The target is a tyrosine-specific protein phosphatase domain-containing protein from Verrucomicrobiota.

Target sequence: MKVFISPKEWSHSIDRFEPDHMVSLQDPDADLSDLRPEWIKKENHFVGLFYDCDIPGHEHAPKTDCIHEVIDWLNPRCKSDSKNQFIIHCDAGLGRSPAIGYIAWALHYGPGLEEKAFSKMQDSCFKTQIIPNTIIVMHADDYLKRDGKLSEVLTQWNHRVTWRRTFR

Starting minibinder: SDSDLEPLTPEQQKEFEEYFKEFIKSLKAYYLKKGEMTEEEFEKYLGENYEELKRNFKRLYRAYINN

In silico complex, binder last:
């Protein structure tokens, strides 16, 4: 399995890597015209509509049903023997797409390899200054019954990154 | 960090440079066709962001070749 996590504007320019699947993560009110490049089959394109809000209880926080839907689409496509090549994008490539890419790798490796899945997600990102959406990861943790392990890895990583930025 | 990564082979470095050139050409075509930038604005964007774009694309290229 391969994953490429990008901003929207770069998602059409990586056809040389031969990706065959796309996950587009957009605001509910976004212009959705031109999301799918011609080299991605329509049946291999998933569109998730939710904001990049990480404030618990906020009206725009990603809802459980939205996250369950993208997980249900990814799960059969991300099995341990998967050879699928995904582009996972949002607008900026910083919040929603890294969170979903982490989940895709977690589905691929299975339970107990959450740190490995997170590391593979980081290697899959176009941008290094990512802020993976914590509410998306929390919903996935609950849905996949990972006992808080997905969230724990992200929280520990965020703590390390915040410390480095503050004291640099 | 990028300094801890194994150097690309000469063949890999040549392939990377070709893929990166095509990426930049495709990116330019995307912005110009969408009317989001003039050609002059794109060249300014490219000049300001070239090293970051190249570093970021190199990480993706490394992920591509490691399968």
């Amino acid at each position: 399995m391969k994953v490429f996590i990008s901003p929207k504007e770069w998602s059409h320019s990586i056809d040389r890597f031969e990706p065959d699947h796309m996950v587009s993560l957009q605001d509910p009110d976004a212009d959705l015209s031109d999301l799918r490049p011609e080299w991605i089959k329509k049946e291999n394109h998933f569109v998730g509509l939710f904001y990049d809000c990480d404030i618990p209880g906020h009206e725009h926080a990603p809802k459980t049903d939205c996250i369950h839907e993208v997980i249900d689409w990814l799960n059969p496509r991300c099995k341990s023997d998967s050879k699928n090549q995904f582009i996972i994008h949002c607008d900026a490539g910083l919040g929603r797409s890294p969170a979903i890419g982490y989940i895709a790798w977690a589905l691929h490796y299975g339970p107990g390899l959450e740190e490995k899945a997170f590391s593979k997600m980081q290697d899959s990102c176009f941008k290094t200054q990512i802020i993976p959406n914590t509410i998306i990861v929390m919903h996935a943790d609950d849905y996949l019954k990972r006992d808080g392990k997905l969230s724990e890895v992200l929280t520990q990583w965020n703590h390390r990154v915040t410390w480095r930025r503050t004291f640099r | 960090s990028d300094s801890d990564l194994e150097p690309l082979t000469p063949e890999q470095q040549k392939e990377f440079e070709e893929y990166f050139k095509e990426f930049i050409k495709s990116l330019k075509a995307y912005y110009l066709k969408k009317g989001e930038m003039t050609e002059e604005e794109f060249e300014k964007y490219l000049g300001e962001n070239y090293e970051e774009l190249k570093r970021n694309f190199k990480r993706l290229y490394r992920a591509y070749i490691n399968n």

All structures and binding outcomes below came from computational prediction, not from measurement.

## Mutant 1: Y45N, R59W, N67W

Binder Y45 grazed target W10, R59 hydrogen-bonded to the backbone of target C125 and F126, and N67 lay against target K2. Predicted affinity fell, and the model could not place the mutant reliably. Tryptophan lacks arginine's reach and multiple hydrogen-bond donors, but any of the substitutions could have been responsible.

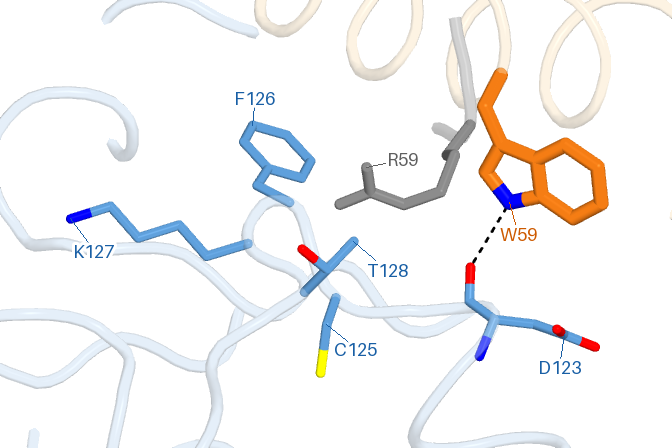
R59W near target C125, F126 and T128, with the old side chain gray, the new one orange and target residues blue. The close-ups each come from a single predicted structure, whose polar contacts are dashed; the discussion ignores those that don't recur across predictions.

## Mutant 2: L53A, Y64I, N67I

In the starting design, L53 packed against target W10, Y64 against target F17 and N67 against target K2, with which Y64 also made a backbone hydrogen bond. The calculation disfavored the mutant and left its pose uncertain. Smaller side chains at 53 and 64 may have covered the target's aromatic rings less well.

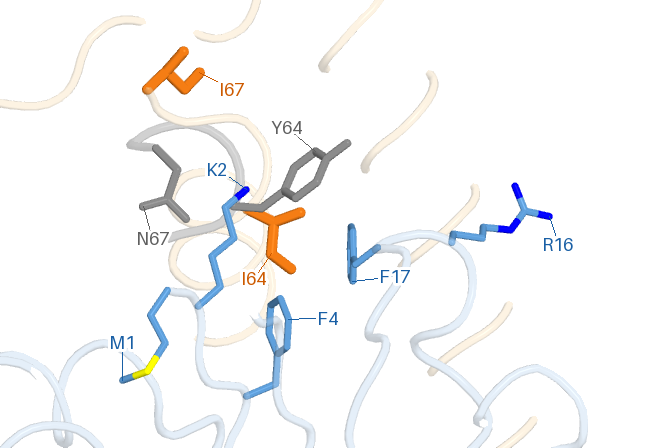
Y64I and N67I near target K2, F4 and F17.

## Mutant 3: E22P, F57H, Y64H

Binder E22 formed a salt bridge with target R16, while F57 and Y64 both rested on target F17. This mutant was predicted to bind more weakly, with no dependable pose. Proline could have disrupted the first helix, and histidines are more polar partners for F17.

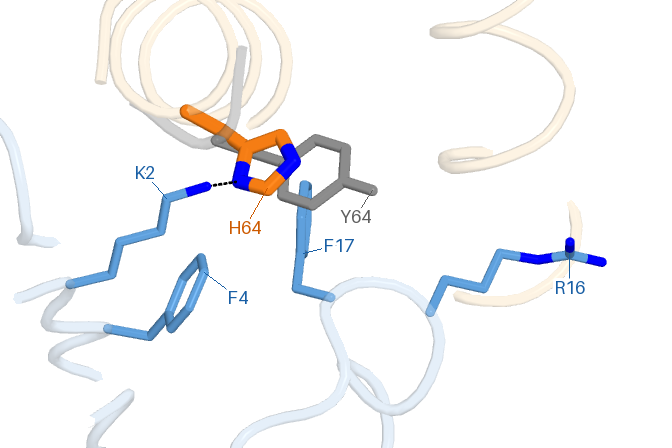
Y64H beside target K2 and F17.

## Mutant 4: L27Q, Y45F, F57G

Binder L27 leaned on target W10, Y45 just reached it, and F57 contacted target F17. Predicted affinity was lower, and no clear binding mode emerged. Glycine removes an entire ring and destabilizes helices, making F57G a plausible but unproven cause.

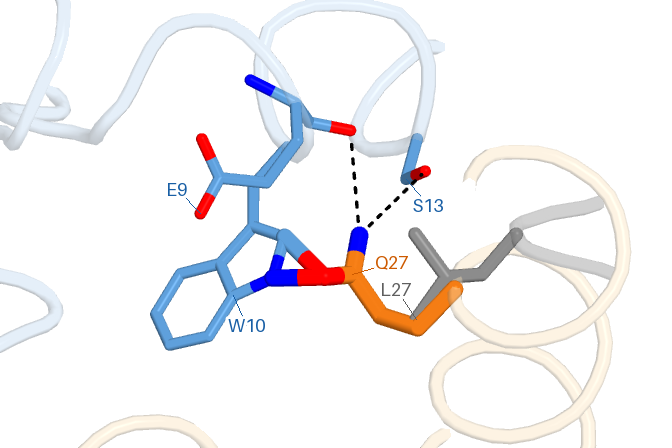
L27Q near target E9, W10 and S13.

## Mutant 5: F23L, F57R, Y64F

These substitutions replaced F23, which sat on target W10 and S13, and two of the binder's contacts with target F17. Predicted affinity dropped sharply. The pose was unreliable, so I can only infer that shrinking F23 or putting a charge beside F17 suited this hydrophobic surface poorly.

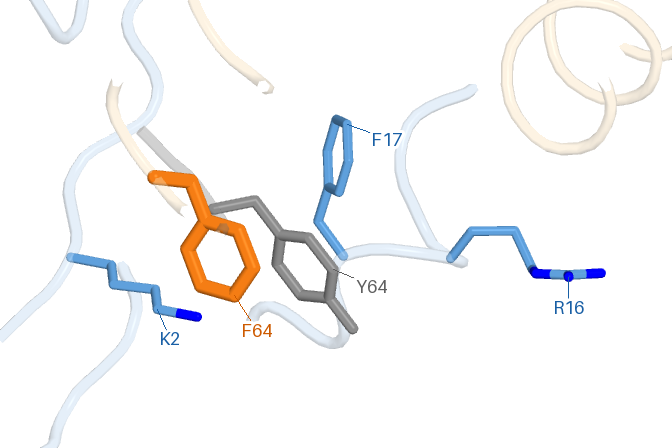
Y64F, overlaid on the earlier design's pose, near target K2, R16 and F17.

## Mutant 6: L27G, Y45E, Y64Q

Binder L27 and, marginally, Y45 met target W10, while Y64 met target K2 and F17. The combination was predicted to be harmful, and the model settled on no trustworthy complex. Each substitution removed hydrophobic surface, which may have hurt the binder's fold as well as its interface.

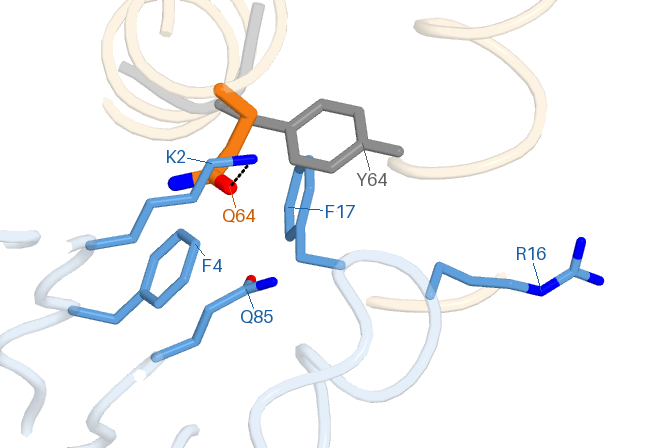
Y64Q near target K2, F4 and F17.

## Mutant 7: E22D, N56H, L60I

Binder E22 paired with target R16, N56 touched target F126, and L60 lay between target F17 and F126. Predicted affinity was essentially unchanged, so the starting sequence remained the working design.

D22 kept the salt bridge, H56 hydrogen-bonded to the F126 backbone, and I60 added contacts with target F4, S124 and C125. Retaining the acid at 22 and a hydrophobe at 60 probably explains the tolerance.

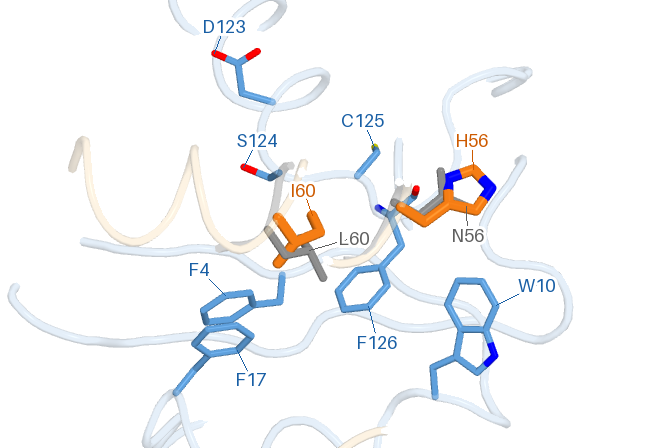
L60I and N56H among target F4, F17, C125 and F126.

## Mutant 8: S3A, Y30M

Binder S3 sat in a loop without lasting target contact, and Y30 packed against target E9 and H12 from the first helix. The calculation favored this pair, which became the working design.

A3 made no stable contact either, and M30 touched only H12. Flexible methionine might have fitted this edge more easily, but the contacts did not explain the gain.

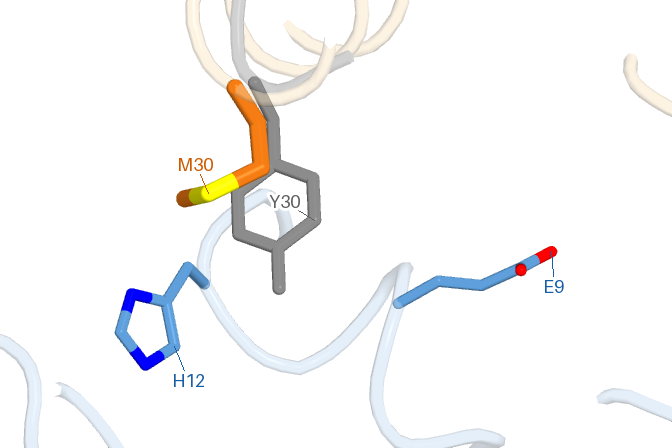
Y30M beside target E9 and H12.

## Mutant 9: F23H, L53M, Y64F

In the working design, F23 was nestled among target W10, S13, I14 and F126. L53 touched target W10, and Y64 reached target K2, F4 and F17. The mutant was predicted to bind much more weakly and could not be positioned with confidence. Burying a polar histidine at 23 seemed a likely cost, although Y64F also appeared in mutant 5.

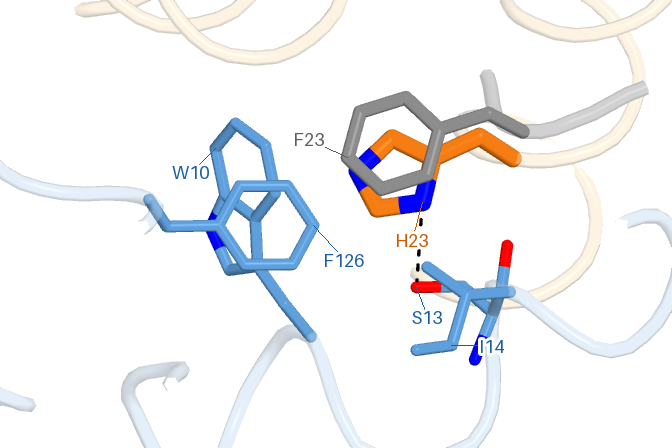
F23H among target W10, S13, I14 and F126.

## Mutant 10: L27F, F57W, L60M

Binder L27 contacted target W10, F57 contacted target F17 and F126, and L60 shared those two rings and reached target F4. Predicted affinity fell steeply, and the pose became uncertain. All the replacements were hydrophobic, so shape was the likelier problem, perhaps crowding by the larger rings at 27 and 57.

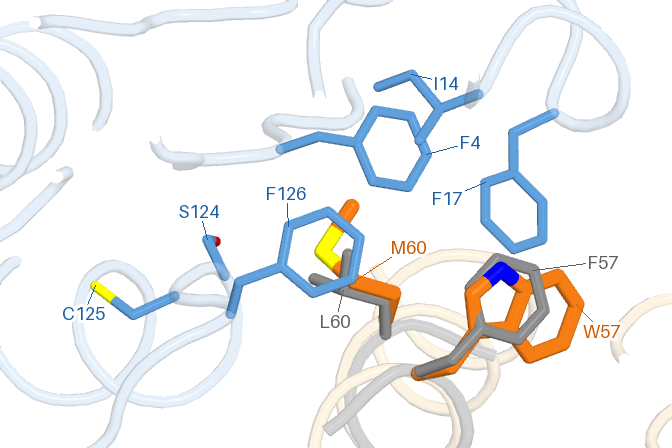
L60M and F57W near target F4, F17 and F126.

## Mutant 11: L5K, N56D, L60F

Binder L5, in the N-terminal loop, had no regular partner. On the second helix, N56 touched target F126, and L60 touched target F4, F17 and F126. This mutant was predicted to bind far more tightly and took over as the working design.

D56 formed a salt bridge with target K127 and packed against target W10 and F126. Binder E52 also paired with K127. F60 spread further, reaching target I5, S6, W10, I14 and C125, while K5 brushed target D123. Charge pairing and fuller packing were both plausible explanations, and this mutant could not separate them.

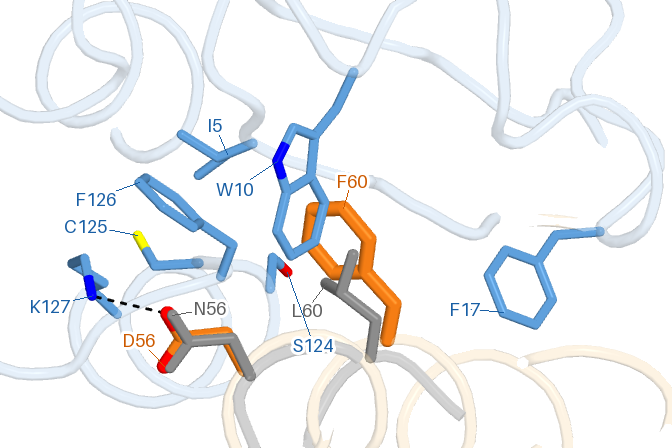
L60F and N56D among target W10, F17, F126 and K127.

## Mutant 12: E22D, Y31L, F60L

Binder E22 was salt-bridged to target R16, Y31 hydrogen-bonded to target E9, and F60 filled the space around target F4, F17 and F126. The calculation strongly disfavored the mutant.

D22 preserved its salt bridge, but L31 lost touch with the target and L60 covered less of it. Since E22D had been tolerated in mutant 7, suspicion fell on the lost E9 hydrogen bond or the reduced packing.

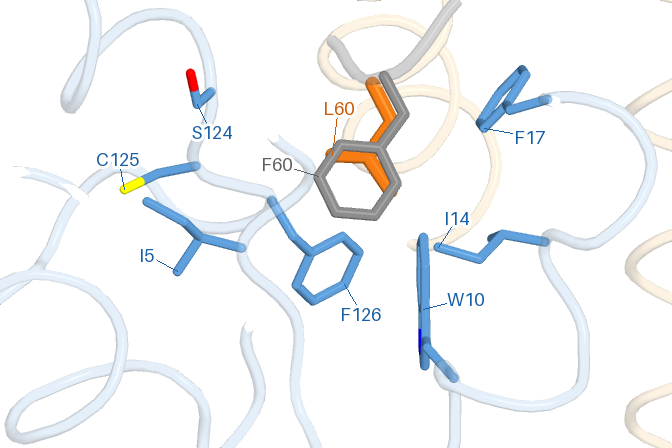
F60L near target W10, F17 and F126.

## Mutant 13: E6P, Y19F, F60L

Binder E6 was a loop residue with no consistent target contact, Y19 lay on target R16 and F17, and F60 occupied the aromatic patch. Predicted affinity rose, and these substitutions entered the working design.

P6 still had no partner, F19 kept the tyrosine's contacts, and L60 touched target F4, W10, F17 and F126. Proline may have stiffened the loop, or losing the hydroxyl at 19 may have eased burial. Evidently the large ring at 60 was dispensable here, which pointed toward Y31L in mutant 12.

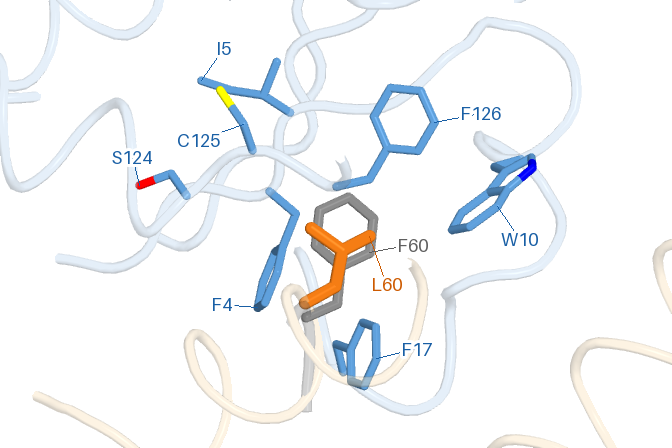
F60L among target F4, W10, F17 and F126.

## Mutant 14: Y31K, D56V

Binder Y31 hydrogen-bonded to target E9, and D56 paired with target K127 while touching target W10 and F126. Predicted affinity was much lower.

K31 made a salt bridge with E9, but V56 retained only F126, and binder E52 lost its bridge to K127 too. The new ion pair apparently could not offset losing the acidic contacts with K127, the ring at 31, or both.

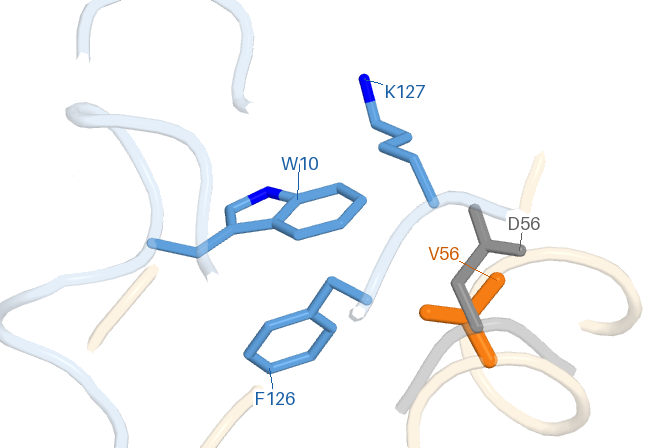
D56V near target W10, F126 and K127.

## Mutant 15: S26N, A63W

Two small binder residues changed: S26, hydrogen-bonded to target S13, and A63, set against target F4. The pair was predicted to be very harmful, and no credible pose remained. Both sites probably lay too close to the target to take extra bulk, though one clash could have sufficed.

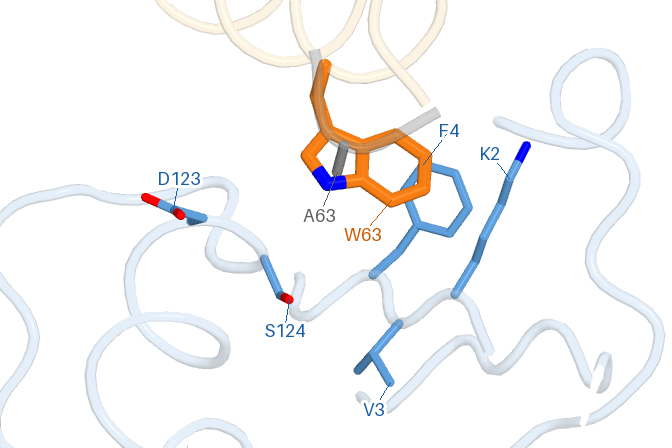
A63W near target F4, D123 and S124.

## Mutant 16: L27V, Y31N

Binder L27 by now only skimmed target E9, W10 and S13, while Y31 held its hydrogen bond to E9. This mutant was predicted to bind more weakly.

V27 packed against W10, but N31 made no persistent contact, probably being too short to reach E9. The salt bridges from binder E18 to target R16 and binder E52 to target K127 also disappeared.

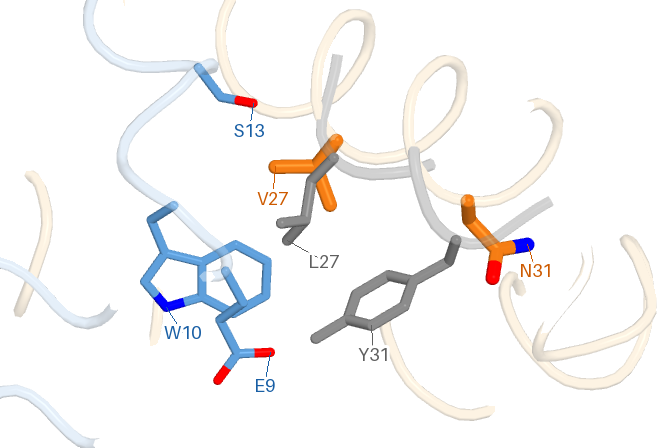
L27V and Y31N near target E9, W10 and S13.

## Mutant 17: L60I, Y64V, N67Y

Binder L60 sat in the aromatic patch, Y64 packed on target F4 and F17 with a backbone hydrogen bond to target K2, and N67 had a backbone hydrogen bond with target K120. Predicted affinity fell substantially.

I60 lost target W10 but touched target S124 and C125. V64 kept F4 and F17 without the K2 bond, and Y67 contacted K2 and K120. Because L60I had been tolerated in mutant 7, the changes at 64 and 67 were likelier causes.

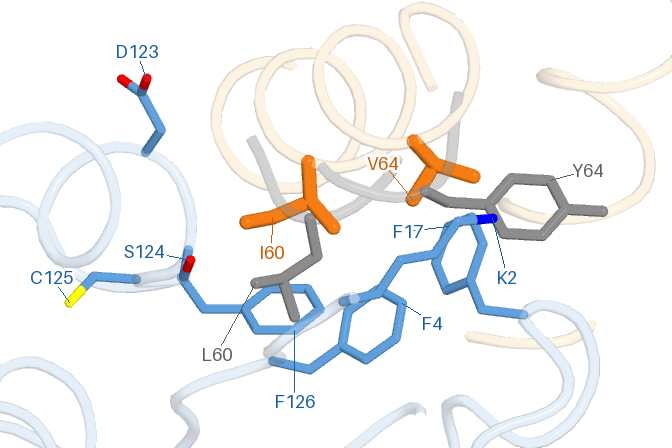
L60I and Y64V near target K2, F4, F17 and F126.

## Mutant 18: Y31H, R59H

Binder Y31 was bonded to target E9. R59 hydrogen-bonded to the backbone of target Q122 and C125 and lay along target F126, K127 and T128. Together the substitutions were predicted to be harmless but not helpful, so the working design stood.

H31 kept a hydrogen bond to E9, and H59 bonded to the F126 backbone. Histidine's ability to hydrogen-bond probably let it stand in at both sites.

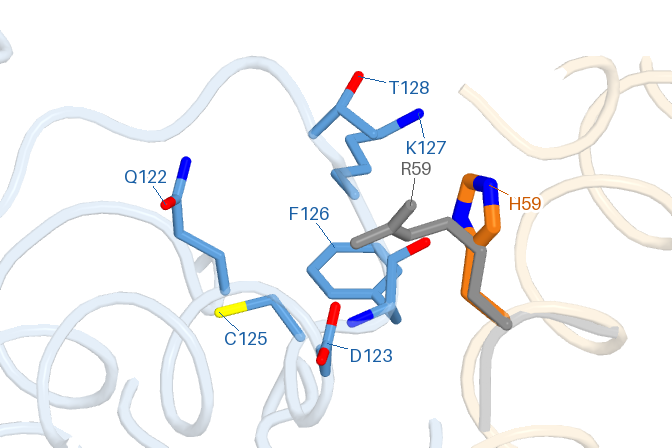
R59H near target Q122, C125 and F126.

## What the predictions favor

The best design was mutant 13, which carried S3A, L5K, E6P, Y19F, Y30M and N56D, with position 60 back at leucine. It had a confidently modelled interface and was predicted to bind far more tightly than the start.

Final minibinder: SDADKPPLTPEQQKEFEEFFKEFIKSLKAMYLKKGEMTEEEFEKYLGENYEELKRDFKRLYRAYINN

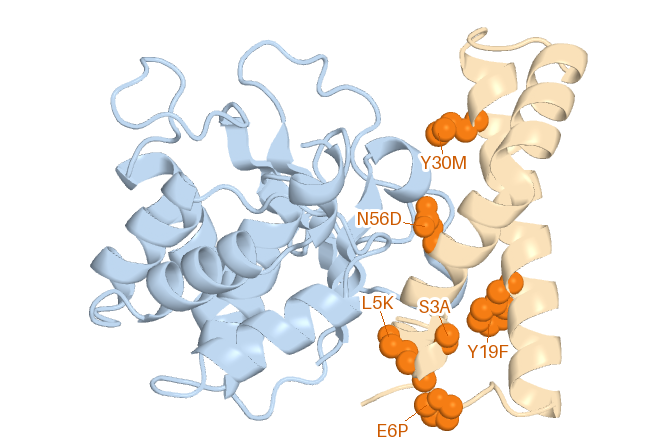
The final complex, with the target pale blue, the binder pale orange and side chains that differ from the start as orange spheres.

The predictions favor covering target F4, W10, I14, F17 and F126 with well-fitted hydrophobic side chains, here binder F19, F23, L53, F57, L60, Y61 and Y64. Position 60 accepted leucine, isoleucine or phenylalanine in some backgrounds. Every mutant that replaced F23, F57 or Y64 was disfavored, although each carried other substitutions too.

Around that core, the calculations favor acids at binder 52 and 56 facing target K127, and an acid at 22 facing target R16. They also favor a hydrogen-bonding ring, tyrosine or histidine, at 31 for target E9, and a donor such as arginine or histidine at 59 for the target backbone around C125 and F126.

They argue against extra bulk at binder 26 and 63, polar or charged residues in the hydrophobic core, proline or glycine within the helices, and losing the acid at 56. Since substitutions were always tested in groups, these preferences remain inferences.